A lysine projecting from a helix of the target, a Death-on-curing family protein, sat where two helices of an 86-residue minibinder came together. Nonpolar binder side chains lay against it, and an aspartate paired with its charged tip. The structures and outcomes described here were all predictions, with no binding measurement behind them.

Target sequence: MQSTKYLTEKQVIAINVKAIQDFSPKEQVGVKVPEVLNATIEGVKQSFGGVELYETIERKAAFIYRNIAQKHAFHNANKRTAFTSMVIFLKLNSINFECTQDEAVQFTLRVVNDKNLTLEGIETWIKRHCK

Starting binder sequence: NDDDDPADSEASDYRNGLLGFAKNFASFVPYFDPDVEITEQEYADKIKELAKKSKDDALILIALYAFRHGGKLSERIAEIKKEILQ

Computed backbone of the complex, before any changes:
């Protein structure tokens, strides 16, 4: 699929390793739940009957962001890994994401804590911040 | 609790927070992008440059090199890795 560039599991692991080294080096690095990481990386590519389950780049980014943040794929730094993976995925696909530091923190907390926030709600927020 | 908290940057400036980390990591995006051609010399130069400031950043880039090259390092990159780990 030349039109969409996807993150690999190893690339997301590299994000997690650096997040821990930079901000919390005493915390355990690495994958806690390999099945969650695999499901995120492969699930974002899924299609049924020739129709992609996540039809836009921003919806794909939203799925990656939510799955990593909520489902604890990693031992530590899941929020930082999730937000950064979303930003990097968008950048790989030529979409620049911009927000304030407060917006990044507050929305990431919503993704983890607000059970009423839908994937569509996350996608909408991402689109509002893309250029 | 096995998770980080975005608020763990409460006492830190913009560069140490969630957004700052994502922006700093964005410098690695060319090394993730399969459409960007990067020569052995370019890898070697960037790895050495990063190692002056952060051995961990240099090791991340070496890992990204390996990801593009079947899990292997060229002799040149392997030598640079040895020098970094001394």
């Amino acid at each position: 699929m030349q039109s969409t560039k996807y993150l690999t599991e190893k690339q997301v692991i590299a994000i997690n390793v650096k997040a821990i080294q930079d901000f919390s080096p005493k915390e355990q690095v690495g994958v806690k739940v390999p099945e969650v990481l695999n499901a995120t990386i492969e699930g974002v590519k899924q299609s049924f009957g020739g129709v992609e389950l996540y039809e836009t780049i921003e919806r794909k980014a939203a799925f990656i962001y939510r799955n990593i943040a909520q489902k604890h794929a990693f031992h530590n730094a899941n929020k930082r890994t999730a937000f950064t993976s979303m930003v990097i995925f968008l950048k790989l696909n030529s979409i620049n994401f911009e927000c304030t530091q407060d917006e990044a923190v507050q929305f990431t907390l919503r993704v983890v804590n607000d059970k009423n926030l839908t994937l569509e709600g996350i996608e909408t927020w991402i689109k509002r911040h893309c250029k | 609790n096995d998770d980080d908290d975005p608020a763990d940057s409460e006492a830190s400036d913009y560069r140490n927070g969630l957004l700052g980390f994502a922006k700093n990591f964005a410098s690695f995006v060319p090394y993730f992008d399969p459409d960007v051609e990067i020569t052995e010399q370019e890898y070697a130069d960037k790895i050495k440059e990063l190692a002056k400031k952060s051995k961990d950043d240099a090791l991340i880039l070496i890992a990204l090199y390996a990801f593009r090259h079947g899990g292997k390092l060229s002799e040149r990159i392997a030598e640079i890795k040895k020098e970094i780990l001394q």

The lysine was target K18. Beside it, binder helix 1 covered a nonpolar stretch that included target I15, F83, V87, I88 and L92. The binder's acidic N-terminal loop approached target N78, K79 and R80, while the loop after helix 1 faced target K5. Each round made one edit to the working design, the best binder up to that point, and was judged against it.

The first round made D2H in the N-terminal loop, where the aspartate only grazed target H72. The edit was computed to be neutral and was not kept. The histidine found no lasting partner, so there was probably little to lose or gain.

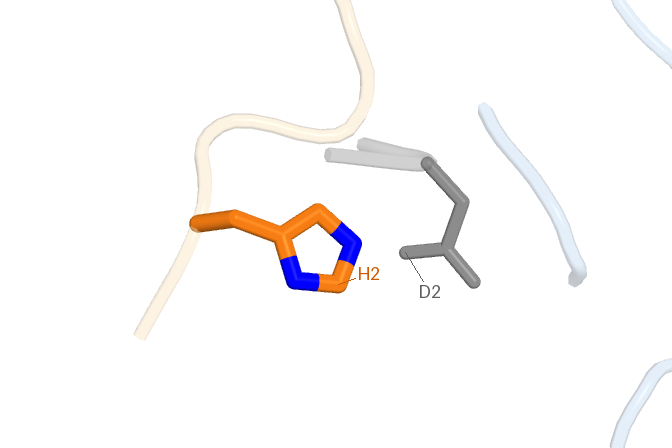
The D2H site, with the old binder laid onto the new pose and no target residue near enough to draw; close-ups show the old side chain in gray, the new in orange and target residues in blue. The close-ups each come from a single predicted structure, whose polar contacts are dashed; the text follows the consensus of the predictions, so the two can differ.

Round 2 tried D33N. The aspartate, in the loop after helix 1, rested against target K5 and L92 and formed a salt bridge with the lysine. The change was computed to be unfavorable, and D33 stayed. Asparagine touched both target residues but lacked the salt bridge. Because the two side chains are nearly alike in shape, the missing charge was the likely cause.

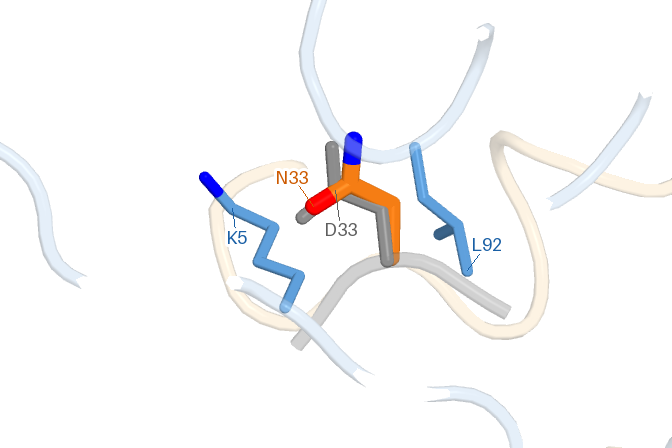
D33N beside target K5 and L92.

In round 3, F21E replaced a helix 1 ring that lay among target I15, K18, A19, F23 and T84. It was computed to make little difference and was set aside. Glutamate still touched target A19 and F23 and hydrogen-bonded to the A19 backbone, but it came near the like charge of target D22. The contacts did not readily explain this tolerance.

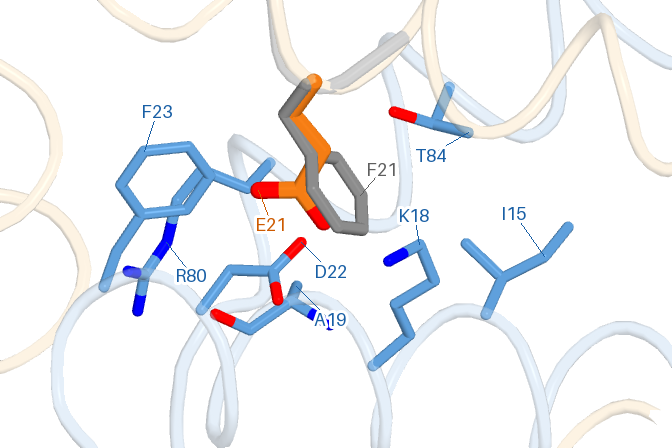
F21E among target I15, K18, A19, D22, F23, R80 and T84.

Round 4 introduced D35S at the other loop aspartate salt-bridged to target K5. The computed effect was unfavorable, leaving the starting sequence in place. Serine made a hydrogen bond to that lysine, while binder D4 gained one to target N78 and left target A77. As at position 33, a neutral polar group seemed a poor substitute for a carboxylate.

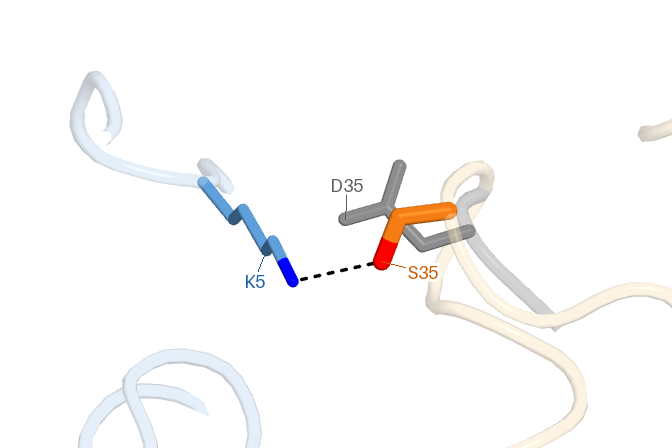
D35S next to target K5.

V29Q, in round 5, altered a helix 1 valine seated against target I88, K91 and L92. This edit was computed to be strongly unfavorable and was dropped. The variant could not be placed reliably on the target, so its contacts were unknown. A plausible cause was the cost of burying a polar amide against a largely nonpolar surface.

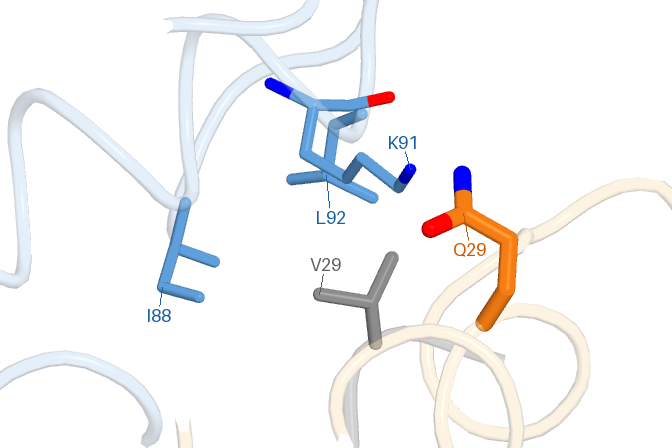
The V29Q variant laid onto the earlier pose, with target I88, K91 and L92.

Round 6 made F25V, one helical turn away, where the ring touched target A14, I15, K18, T84 and I88. The edit was computed to be favorable and entered the working design. Valine retained target K18, T84 and I88, and binder N24 gained a hydrogen bond to K18. Binder F32, D56 and F67 lost contact with target L7, Q21 and K10, respectively. The smaller side chain may have let helix 1 settle more comfortably, with fit mattering more than the extent of contact.

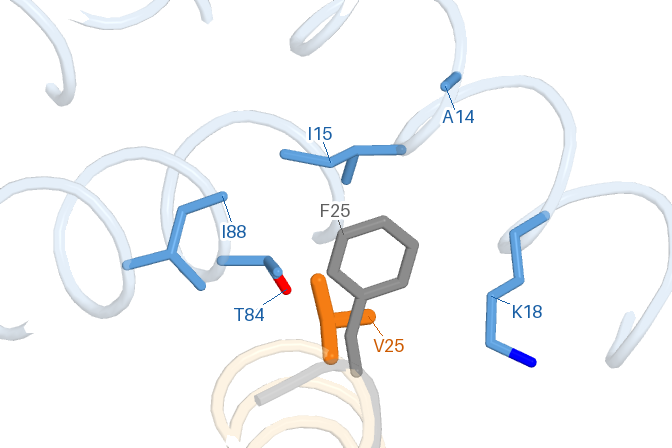
F25V with target A14, I15, K18, T84 and I88.

Round 7 tested D4F at a loop aspartate that by then only brushed target K79. Computed to be neutral, it was not adopted. The ring lay against target K79, V105 and L109, but the cost of ordering a flexible tail may have offset the added packing.

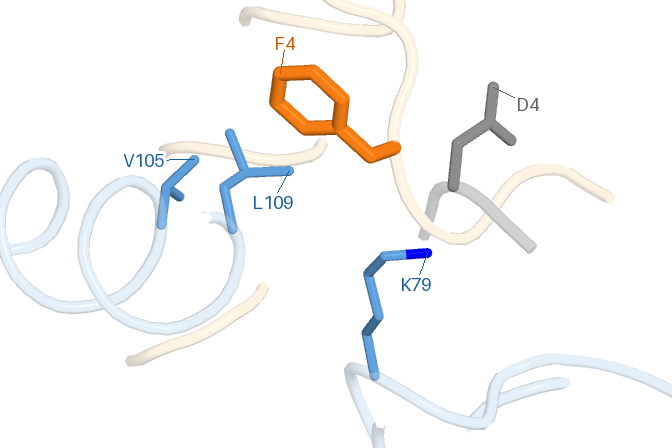
D4F near target K79, V105 and L109.

In round 8, L18R changed a helix 1 leucine that nestled among target R80, F83, A104 and V105, with a backbone hydrogen bond to target Q101. The result was computed to be strongly unfavorable, and leucine remained. Arginine touched target K79, F83, A104, V105 and T108 without that hydrogen bond, and contacts also shifted at binder F32 and D56. A positive charge was probably ill suited to a nonpolar patch bordered by basic residues.

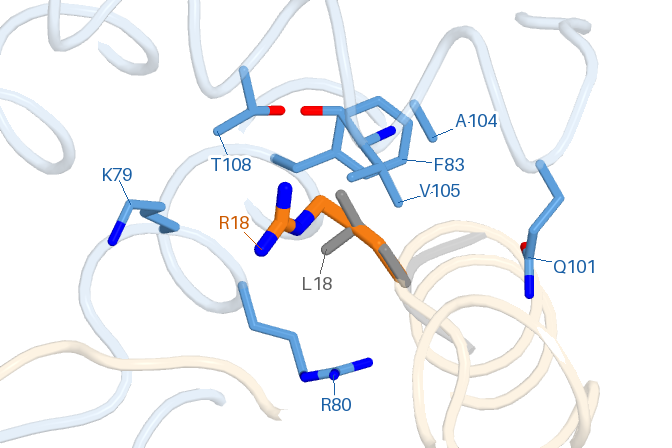
L18R among target K79, R80, F83, Q101, A104, V105 and T108.

Y14G, in round 9, removed a helix 1 tyrosine that had no persistent contact with the target. The computed outcome was essentially unchanged, and the tyrosine was retained. Glycine likewise found no partner, suggesting that the interface depended little on this side chain.

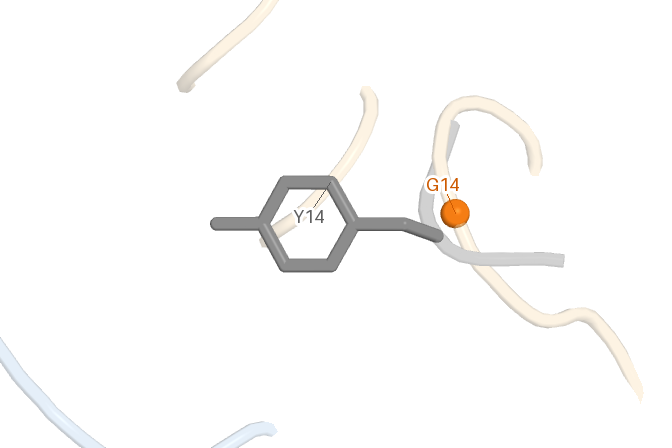
The Y14G site, with no target residue close enough to draw.

Round 10 applied V29W to the valine lying against target I88, K91 and L92. The edit was computed to be neutral and was not carried forward. The pose shifted, with tryptophan meeting target L7, Q11, I15, I88 and L92. Binder A26 reached target K91, and binder F32 traded target Q11 for A14 and I15, but binder N24 and V25 lost hold of target K18. Gains and losses may have balanced. Taken with V29Q, this suggested that nonpolar character mattered more here than size.

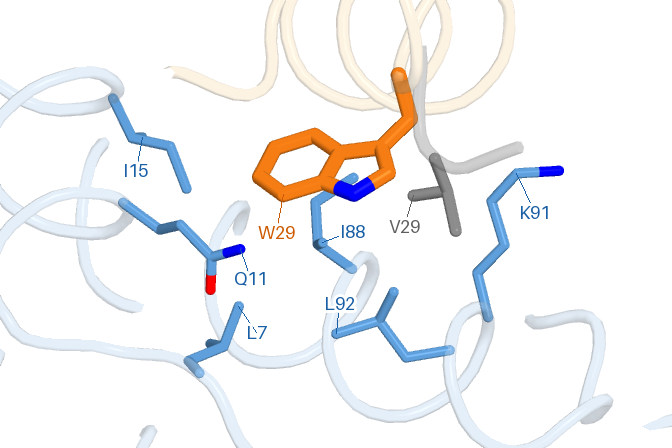
V29W with target L7, Q11, I15, I88, K91 and L92.

In round 11, D3I replaced a loop aspartate that touched target N78 and hydrogen-bonded both to that residue and to the backbone of target A77 and N78. No appreciable change was computed, and D3 stayed. Isoleucine made no stable contact, while binder Y14 reached target R80 and binder R15 gained a backbone hydrogen bond to target Q101. Either these compensated, or the original bonds were worth little in competition with water.

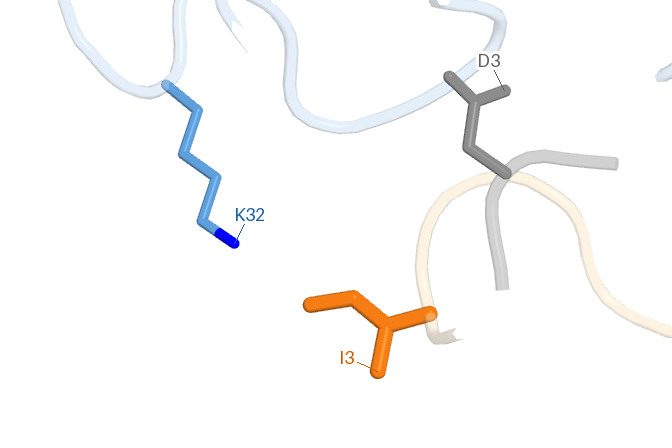
D3I with target K32, the old binder laid onto the new pose.

Round 12 made V25A, shortening the valine that met target K18, T84 and I88. This was computed to be unfavorable, so valine was kept. Alanine reached only target I88. The hydrogen bond from binder N24 to target K18 disappeared, as did the contacts of binder F21 with target I15 and binder F32 with target Q11. Although phenylalanine had seemed too large, a lone methyl group apparently left the space underfilled.

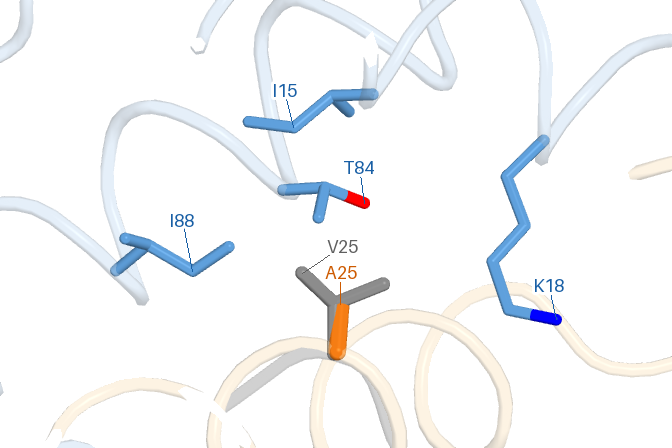
V25A facing target I15, K18, T84 and I88.

D57Y, in round 13, altered the helix 3 aspartate that formed a salt bridge with target K18. The substitution was computed to be strongly unfavorable and was discarded. No dependable pose emerged for the variant. Loss of the lysine's charged partner was a likely cause, though the bulk of tyrosine could also have contributed.

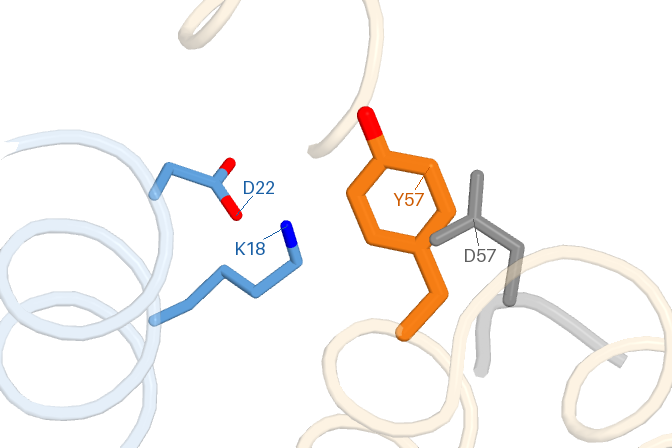
D57Y with target K18 and D22.

Round 14 tried I60F, a turn farther along helix 3, where isoleucine touched only target K18. The edit was computed to be strongly favorable and joined F25V in the working design. Phenylalanine kept that contact and extended to target A14 and I15. Binder V25 also reached I15, and binder F32 regained target L7 and formed a backbone hydrogen bond to target Q11. The broad ring probably covered nonpolar surface beyond the reach of isoleucine, on residues that binder F25 had once touched from helix 1.

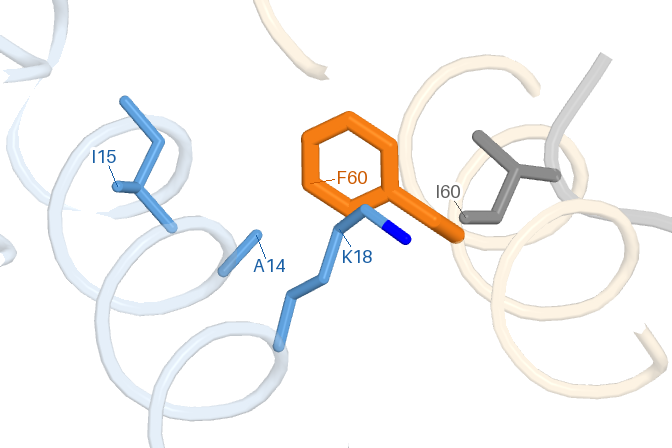
I60F against target A14, I15 and K18.

In round 15, D5S changed a loop aspartate that leaned on target K79 and formed a salt bridge with target R80. The computed effect was neutral, and the edit was left out. Serine only skimmed K79. Unlike the bridges to target K5, this one appeared dispensable, perhaps because other aspartates lay close by in the tail.

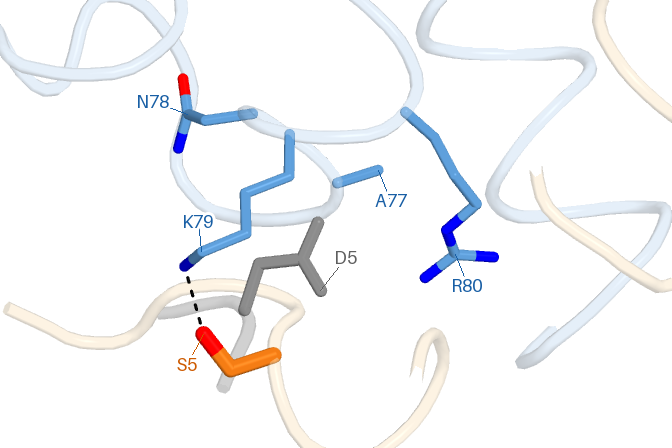
D5S near target A77, N78, K79 and R80.

Round 16 put D5L at the same aspartate, with its contacts to target K79 and R80. Leucine was computed to be neither favorable nor unfavorable, so D5 remained. It lay against target K79, V105 and L109, and binder D2 gained a hydrogen bond to target N78. Acidic, small polar and nonpolar residues had all fared alike here, as might be expected of an adaptable loop.

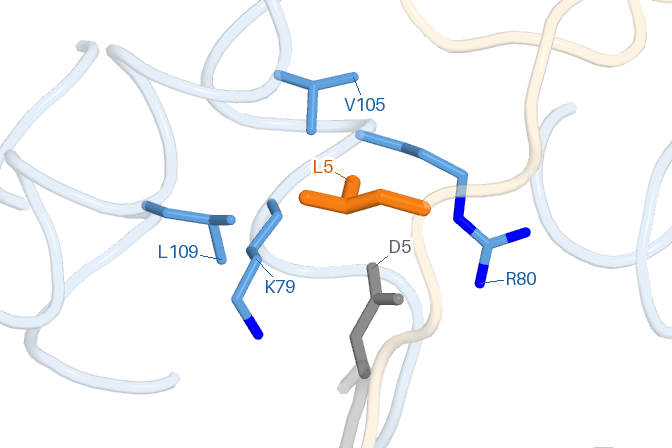
D5L with target K79, R80, V105 and L109, the old binder laid onto the new pose.

D56S, in round 17, replaced a helix 3 aspartate that sat near target D22. It was computed to be favorable and became part of the working design. Serine hydrogen-bonded to both target K18 and D22. The edit probably relieved repulsion between two carboxylates while supplying a hydroxyl, which can accept a hydrogen bond from lysine and donate one to aspartate.

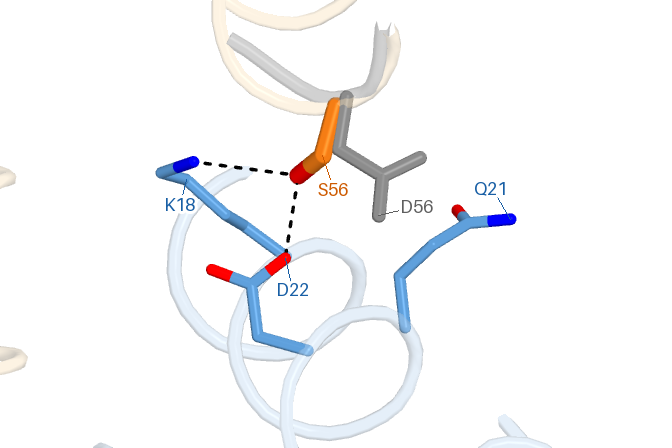
D56S beside target K18, Q21 and D22.

Round 18 made V25Y, at a valine then in contact with target I15, K18, T84 and I88. The computed outcome was strongly unfavorable, and valine stayed. Tyrosine touched the same residues and binder D57 came to rest on target K18, but binder N24 lost its hydrogen bond to that lysine and binder D3 its packing against target N78. Crowding was the likely reason, consistent with the earlier preference for valine over phenylalanine and perhaps sharpened by the nearby ring of binder F60.

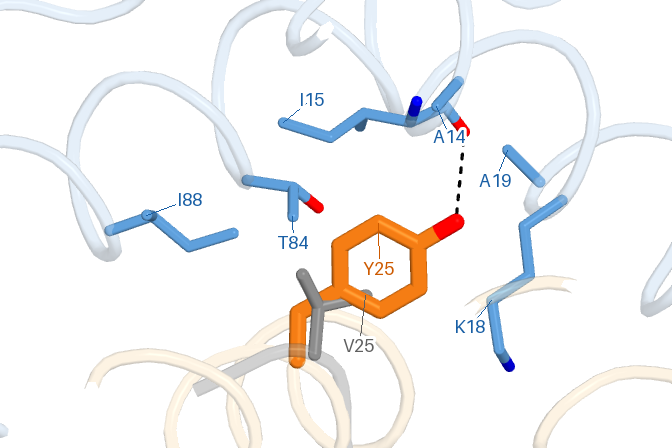
V25Y among target A14, I15, K18, A19, T84 and I88.

In round 19, F21G removed the ring that lay against target I15, K18, A19, F23, R80 and T84. The edit was computed to be neutral and was not taken up. Glycine scarcely reached target F23 and T84, while binder R15 gained a salt bridge with target D102. That bridge may have compensated, but the similar result with glutamate suggested that the ring contributed less than its broad contact implied.

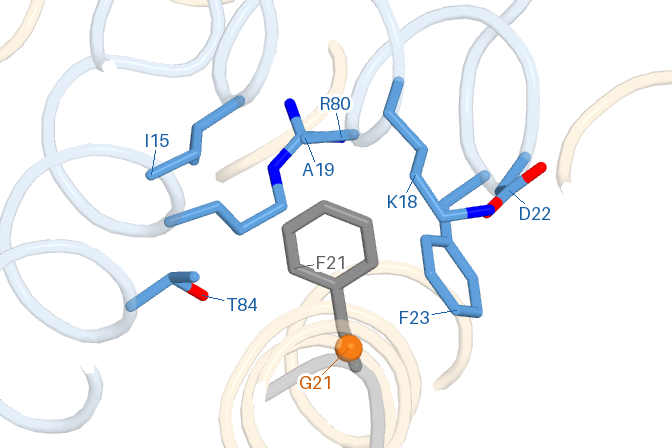
F21G among target I15, K18, A19, D22, F23, R80 and T84.

The best design overall carried F25V/D56S/I60F. Relative to the start, the combination was computed to be strongly favorable, and its interface was predicted with confidence.

Final binder sequence: NDDDDPADSEASDYRNGLLGFAKNVASFVPYFDPDVEITEQEYADKIKELAKKSKSDALFLIALYAFRHGGKLSERIAEIKKEILQ

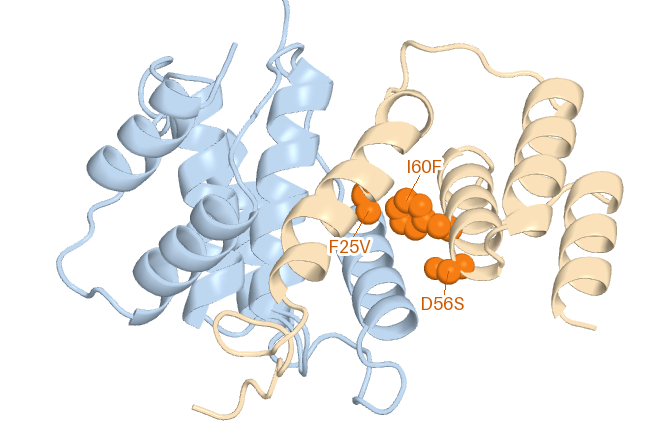
The whole final complex, with the target in pale blue, the binder in pale orange and the side chains changed by F25V/D56S/I60F as orange spheres.

The predictions favored a binder that surrounded target K18 with both nonpolar and polar partners. On helix 3, this meant an aromatic ring at position 60 extending to target A14 and I15, an aspartate at 57 for the salt bridge, and a serine at 56 in preference to an acid facing target D22. On helix 1, they favored leucine at 18 against the patch around target F83, a nonpolar residue at 29 against target I88 and L92, and the intermediate size of valine at 25. In the following loop, aspartates at both 33 and 35 were preferred opposite target K5.

The changes to avoid in the binder, by the same predictions, were arginine at 18, glutamine at 29, either an aromatic ring or alanine at 25, tyrosine at 57, and loss of the negative charge at 33 or 35. Binder positions 2 through 5, 14 and 21 tolerated every single edit tried, even where salt bridges or extensive packing were lost. Predicted binding rested more on well-fitted side chains along the target's nonpolar surface and on complementary charges at target K5 and K18.